Client: This site mixes greasy side chains and exposed backbone with scattered charges, so a binder must cover nonpolar surface without stranding polar groups. The target is a Staphylococcus HTH marR-type domain-containing protein.

Target sequence: MEFTYSYLFRMISHEMKQKADQKLEQFDITNEQGHTLGYLYAHQQDGLTQNDIAKALQRTGPTVSNLLRNLERKKLIYRYVDAQDTRRKNIGLTTSGIKLVEAFTSIFDEMEQTLVSQLSEEENEQMKANLTKMLSSLQ

Starting minibinder, 69 residues: DKKKRKEELMKELRQIQKDAQEFYRKGIKKLKKMKDDGDDKEKFIKRIEKTAKYKGFMIFMLELDILEL

A model of the two together, with the target as the first chain:
Amino acid sequence: MEFTYSYLFRMISHEMKQKADQKLEQFDITNEQGHTLGYLYAHQQDGLTQNDIAKALQRTGPTVSNLLRNLERKKLIYRYVDAQDTRRKNIGLTTSGIKLVEAFTSIFDEMEQTLVSQLSEEENEQMKANLTKMLSSLQ
Amino acid sequence: DKKKRKEELMKELRQIQKDAQEFYRKGIKKLKKMKDDGDDKEKFIKRIEKTAKYKGFMIFMLELDILEL
């Protein structure tokens, strides 16, 4: 019996998720916490307040306050007074927070390498080209 | 309740996708203004790449959570 593309895509996605969940279990963070950490990772050099984060996540102030307190308790973020405006409290990633975001990225990279481990470089290049054409047909 | 949970996750997915789109737009705009004169531009490109991978991974995992409901 020959497998359909829809079956192959579904099963590959399922196996990738299963392996990712197993590796991510150790970090014990929610999706919302992960999203917040990713936002901080991308934007913290601009000096981010709680209000900036609430706007970006489209959440109320109390909801974001609780989210940030939980992340701070996990030692993934810290608060500091802005050097230029002492009324401004900024939020940044700790070293542990940075390492967590980068560990997530590394897990994804490992999964990508596992996925294509049975393919030559030429086979992988052709596979991506073919998949891109299929995507264009559906757009 | 599965329906309600799915709708909540889809709302979260739209927020993350919007953040990713804004991140890419701002990153590209800043990159166009930078001179290609060394470490600062290279470090910025690497940070964008790492963040894009993270955002893509978070989107992928959330999409699969939704599909399994």

How do they meet?

Consultant: All structures and binding effects here are computed, not measured. The binder's first helix runs past target H35, Y39 and Q58. Its second sets Y54, F57 and M58 around target F104, and pairs D65 with target K17. We compare each variant with the reference, the best design so far.

Client: What does K55L+F57M+M58W+L62V do?

Consultant: It is computed to be favorable and becomes the reference. Tryptophan 58 keeps methionine's contacts with target G34 and F104 and extends to I29, T30 and N31. Binder M57 gives up target A20 and L24 but adds T105, V62 settles against target N31, and L55 stays peripheral. The broad indole plausibly helps, though the mutations share the credit.

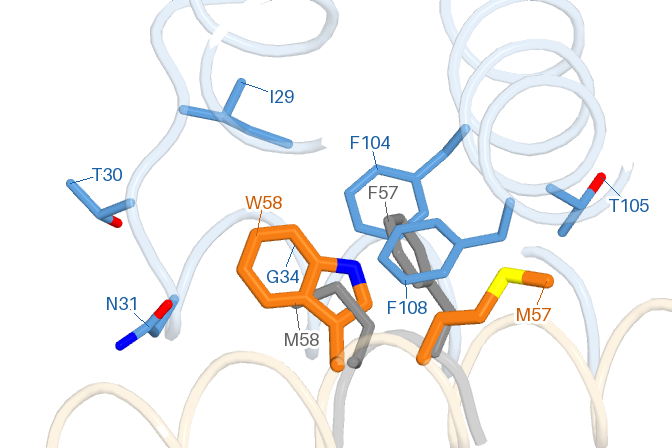
M58W and F57M near target I29, N31, F104 and F108, with old side chains gray, new ones orange and target residues blue. In every panel, a dashed line is a polar contact in that particular model; only those that persist from model to model count as bonds in the text.

Client: And R47N+T51Y+M57E+F60A, on the second helix?

Consultant: That is computed to be strongly unfavorable, with no reliable placement of the binder. In the reference, binder M57 and F60 together cover target M16, F104, T105 and F108, while R47 and T51 meet target A42. Adding charge and removing a ring beside largely nonpolar surface could both be costly.

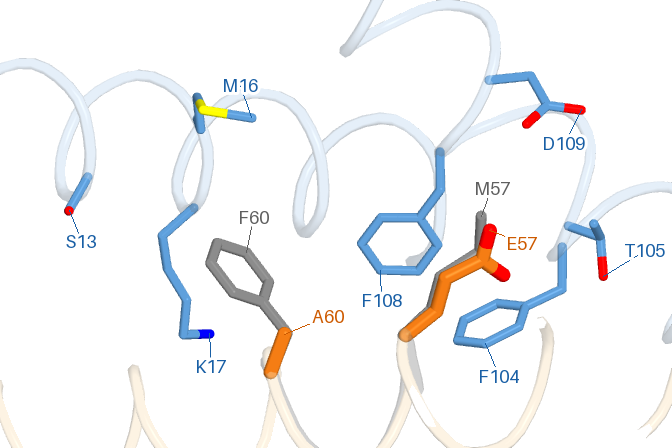
M57E and F60A beside target M16, F104 and F108.

Client: How about I16L+D19M+Y54F+F60W?

Consultant: The combination is computed to be unfavorable, and its binding geometry is uncertain. It removes groups that form hydrogen bonds in the reference, from binder D19 to target H35 and from binder Y54 to the backbone of target G34. Either loss might matter, as might the reshaped nonpolar side chains.

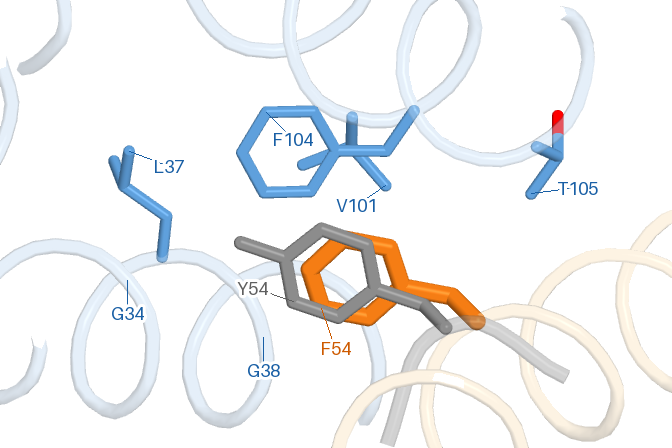
Y54F with target G34, G38, V101 and F104.

Client: What about Y54F alone?

Consultant: By itself it is also computed to be unfavorable. The tyrosine lies across target G34, G38, V101, F104 and T105, where the glycines leave the helix backbone accessible. Phenylalanine lacks only the hydroxyl, which implicates the bond to G34, although no dependable arrangement emerges to inspect.

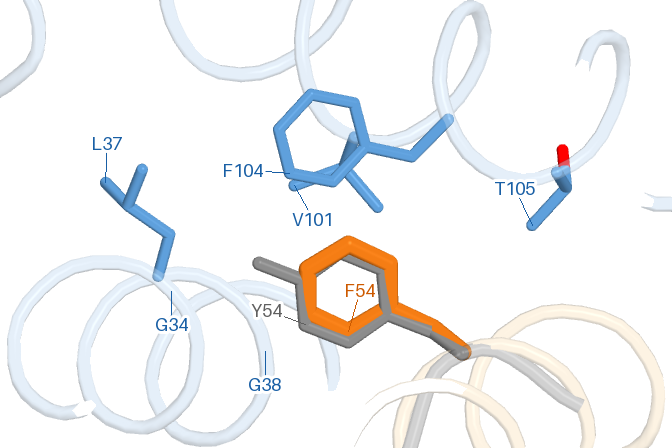
Y54F facing target G34, L37, G38 and T105.

Client: What happens with K18T+Y54L+L64R+D65E?

Consultant: This variant is computed to be highly unfavorable, and its position on the target is unresolved. Leucine has neither tyrosine's ring nor its hydroxyl. Binder L64 and D65 normally meet target K17, so an arginine at 64 might also repel that lysine.

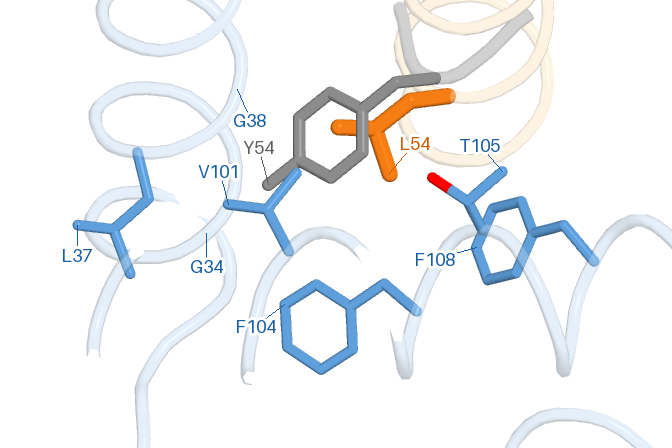
Y54L among target G34, V101, F104 and F108.

Client: Does F23S, on the first helix, change anything?

Consultant: It is computed to be about neutral, so the reference stands. The phenyl ring rests on target A42, whereas serine hydrogen-bonds to target H43. A polar contact seems able to replace a nonpolar one here.

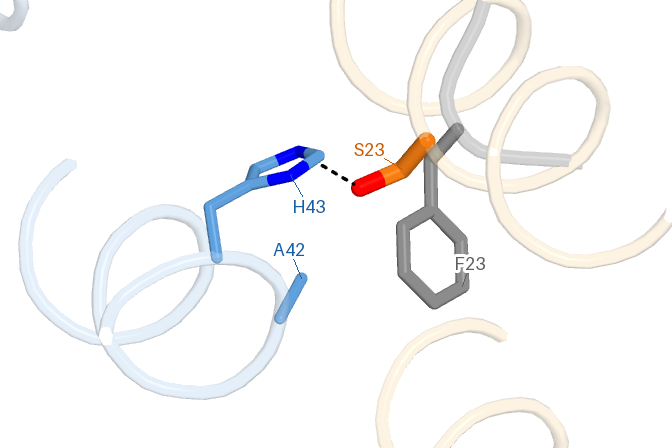
F23S next to target A42 and H43.

Client: And K11H, earlier in that helix?

Consultant: That mutation is computed to be strongly favorable and is carried forward. Lysine has no persistent partner, but histidine lies against target Q58 and R59 and hydrogen-bonds to the backbone of L57 and Q58. Binder E8 also gains a salt bridge to target R59, although binder Q15 loses its hydrogen bond to target Q58. A compact polar ring probably suits this loop better than a long, flexible chain.

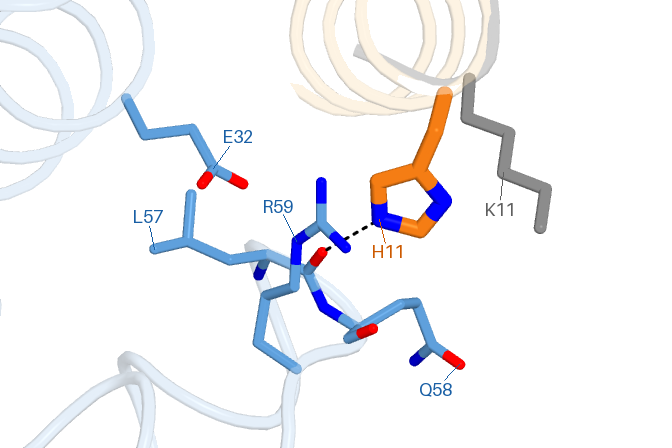
K11H alongside target L57, Q58 and R59.

Client: How does Q15E+K50H+M57T+W58V compare?

Consultant: It is computed to be very unfavorable. Valine still touches target G34 and F104 but misses I29, T30 and N31, and binder H11 loses its backbone bonds. Those losses may outweigh the new hydrogen bond between binder H50 and target Y41.

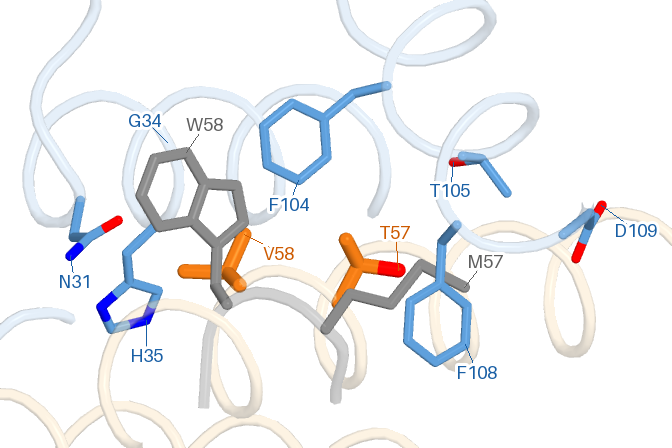
W58V and M57T near target N31, G34, F104 and F108.

Client: What of E12L+F23L+Y54D+M61I?

Consultant: These together are computed to be markedly unfavorable. Aspartate 54 hydrogen-bonds to target T105 but abandons G34, G38, V101 and F104. Leucine 12 cannot keep the side-chain bond to target N31, and leucine 23 loses hold of target A42. A carboxylate, costly to strip of water, is a likely liability in the tyrosine's place.

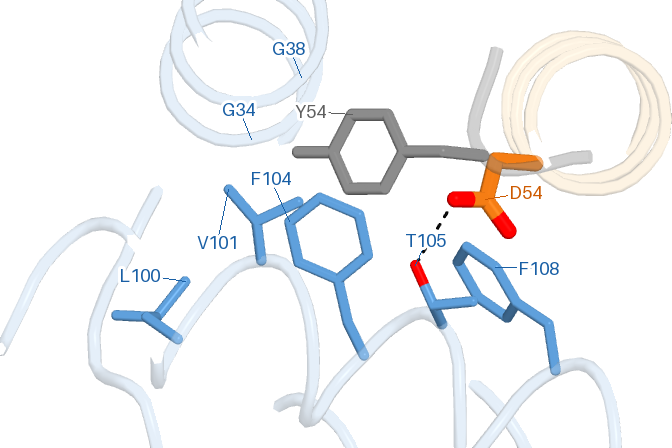
Y54D with target G34, F104, T105 and F108.

Client: What does Y54F do now that the reference carries H11?

Consultant: Here it is computed to be strongly unfavorable. Phenylalanine touches the same target residues as tyrosine, yet the bond to the G34 backbone disappears. Farther away, binder E8 and H11 lose contacts with the target's Q58 and R59 loop. Both single-mutation comparisons suggest that the ring needs its hydroxyl, perhaps to hold the binder in register.

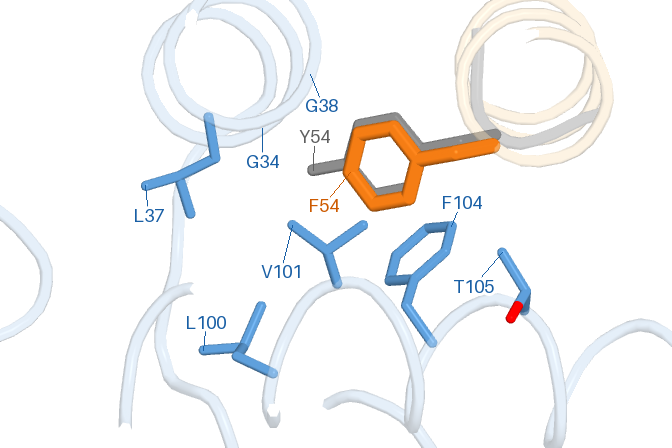
Y54F against target G34, G38, V101 and F104.

Client: And shortening a first-helix acid with E12D?

Consultant: The effect is computed to be roughly neutral, and E12 stays. Aspartate loses the hydrogen bond to target N31 and forms a salt bridge with target R59, while binder E8 loses its own. These exchanges may cancel, and either acid sits close to the negative charge of target E32.

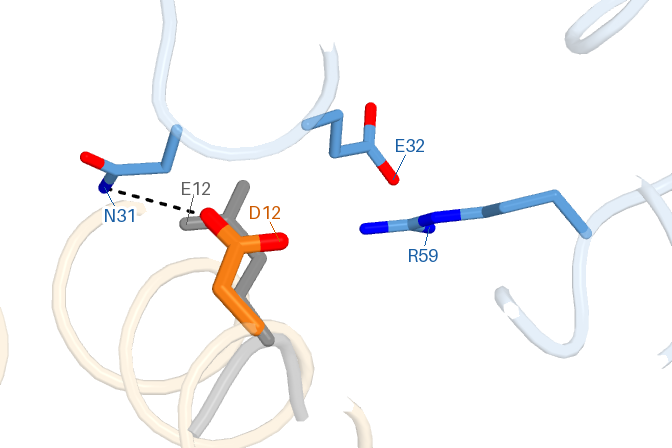
E12D amid target N31, E32 and R59.

Client: What comes of Q15V+I16L+W58M+L64M?

Consultant: The set is computed to be unfavorable. Binder L16 and M64 keep their predecessors' partners, and V15 adds target H35, but methionine 58 falls short of target I29 and T30. That fits a preference for tryptophan, though hydrogen bonds lost at binder H11 and E12 could contribute.

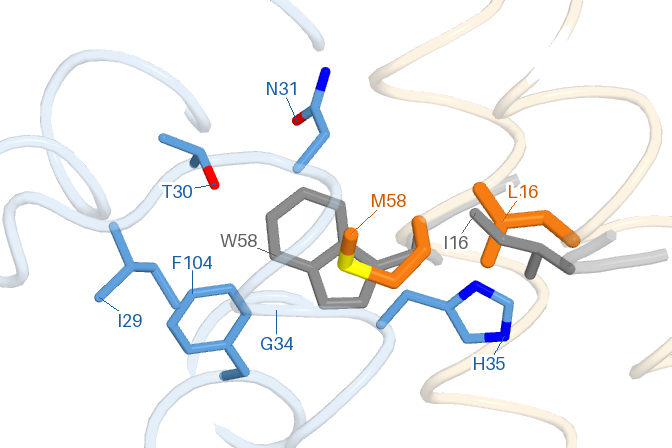
W58M and I16L beside target I29, T30, H35 and F104.

Client: And H11Q+I16L+K50Y+W58F?

Consultant: It is computed to be unfavorable by a wide margin, leaving no trustworthy picture of the complex. It replaces the histidine that grips the target loop and shrinks the ring that spans target I29 to F104. Disturbing both could explain the result, but the individual effects cannot be separated.

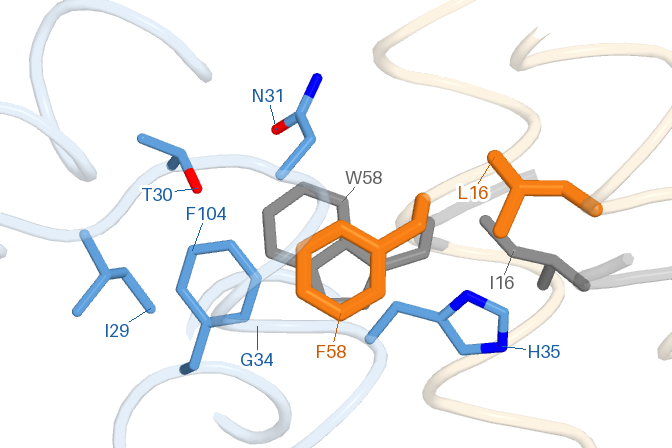
W58F and I16L near target I29, N31, H35 and F104.

Client: How does D1S+Q15V+D19M+T51A fare?

Consultant: This one is computed to be unfavorable. Methionine 19 keeps target Y39 and reaches A56 and L57, but forfeits aspartate's hydrogen bond to H35. Binder V15 and A51 retain the old contacts, and position 1 remains free of any lasting partner. Added nonpolar contact apparently fails to repay the polar losses, which include a backbone bond from binder H11.

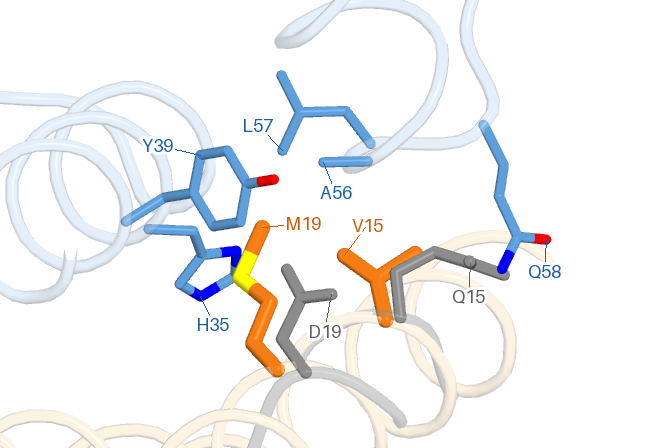
D19M and Q15V with target H35, Y39, L57 and Q58.

Client: What about a larger side chain on the first helix, I16Y?

Consultant: That is computed to be very unfavorable. Tyrosine keeps isoleucine's contact with target H35, adds N31 and bonds to the E32 backbone. However, binder H11 loses its backbone bonds and E8 its salt bridge. The extra bulk may shift the helix, so local gains come at a neighbor's expense.

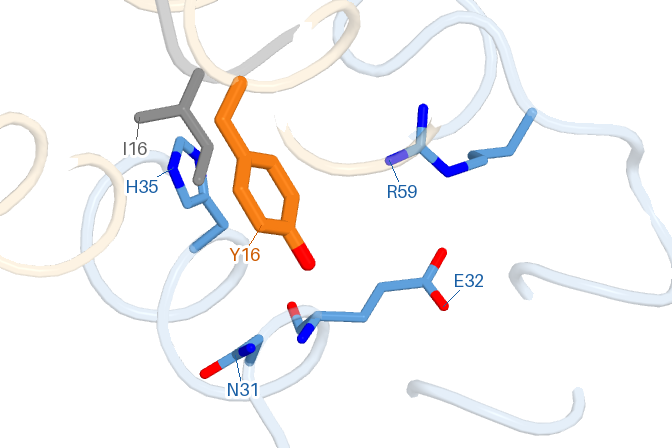
I16Y by target N31, E32, H35 and R59.

Client: And E12Q?

Consultant: Glutamine is computed to be favorable and joins the reference. It preserves the hydrogen bond to target N31 and the contact with E32 while shedding the negative charge. Relief of repulsion is a reasonable reading, consistent with aspartate bringing no gain, although binder E8 now lies near target E32.

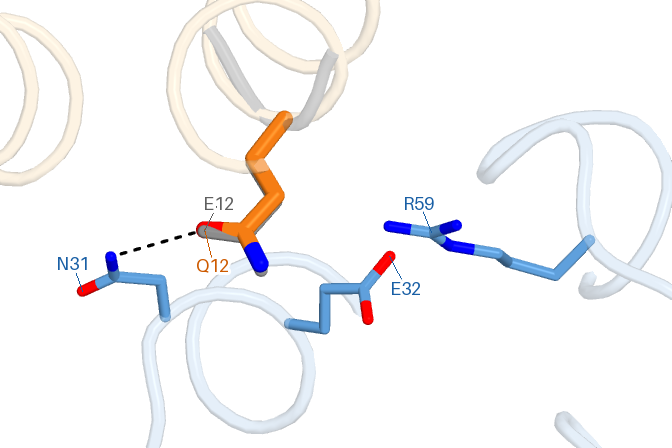
E12Q beside target N31, E32 and R59.

Client: What does the same amide do on the second helix, as W58Q?

Consultant: There it is computed to be strongly unfavorable. Glutamine touches only target G34, giving up I29, T30, N31 and F104, and binder Q12 loses its bond to target N31. This isolated mutation supports the idea that the indole's broad surface matters.

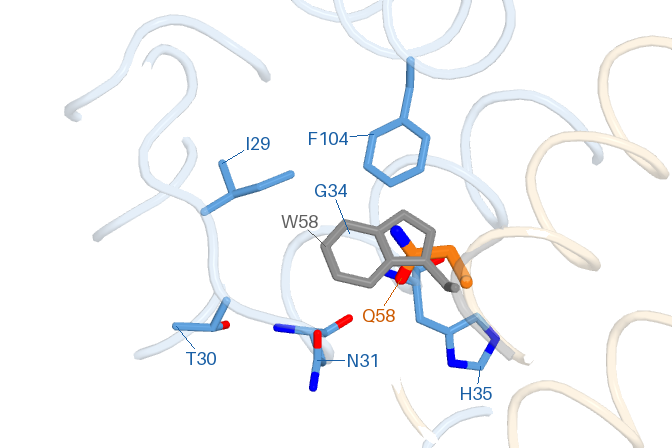
W58Q with target I29, T30, N31, G34 and F104.

Client: Which design comes out best overall?

Consultant: The one carrying K11H+E12Q+K55L+F57M+M58W+L62V. It is computed to be strongly favorable relative to the start, with a confidently predicted interface.

Final sequence: DKKKRKEELMHQLRQIQKDAQEFYRKGIKKLKKMKDDGDDKEKFIKRIEKTAKYLGMWIFMVELDILEL

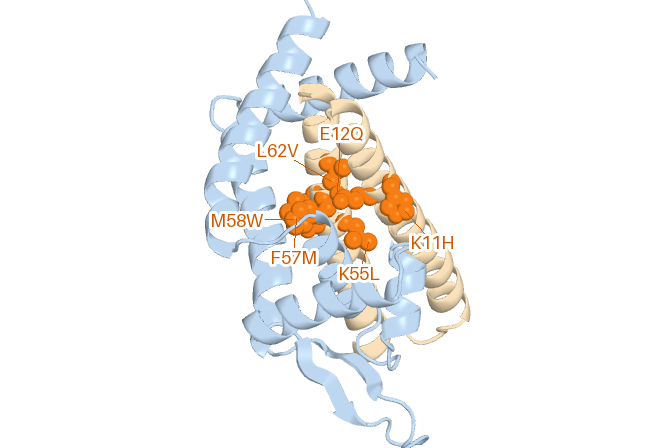
The whole final complex, target pale blue and binder pale orange, with side chains that differ from the start as orange spheres.

Client: So what does this target want from a binder?

Consultant: On the second helix, the predictions favor tyrosine at 54, bonding to the backbone of target G34, and tryptophan at 58, stretching from target I29 to F104. Binder M57, F60, M61 and L64 extend the nonpolar face, while K50, K53 and D65 pair with target E102, D109 and K17, though none of these supporting positions is varied alone.

On the first helix, they favor histidine at 11 for the backbone of target L57 and Q58, and a neutral amide at 12 beside target N31 and E32. Binder I16 and D19 attend to target H35, with less direct evidence for D19, and position 23 accepts phenylalanine or serine.

They argue against removing the hydroxyl at 54, shrinking 58, putting tyrosine at 16 and, more tentatively, placing acids against target F104 and F108. A new contact is unlikely to improve predicted binding if it costs the hydrogen bonds to the target's backbone.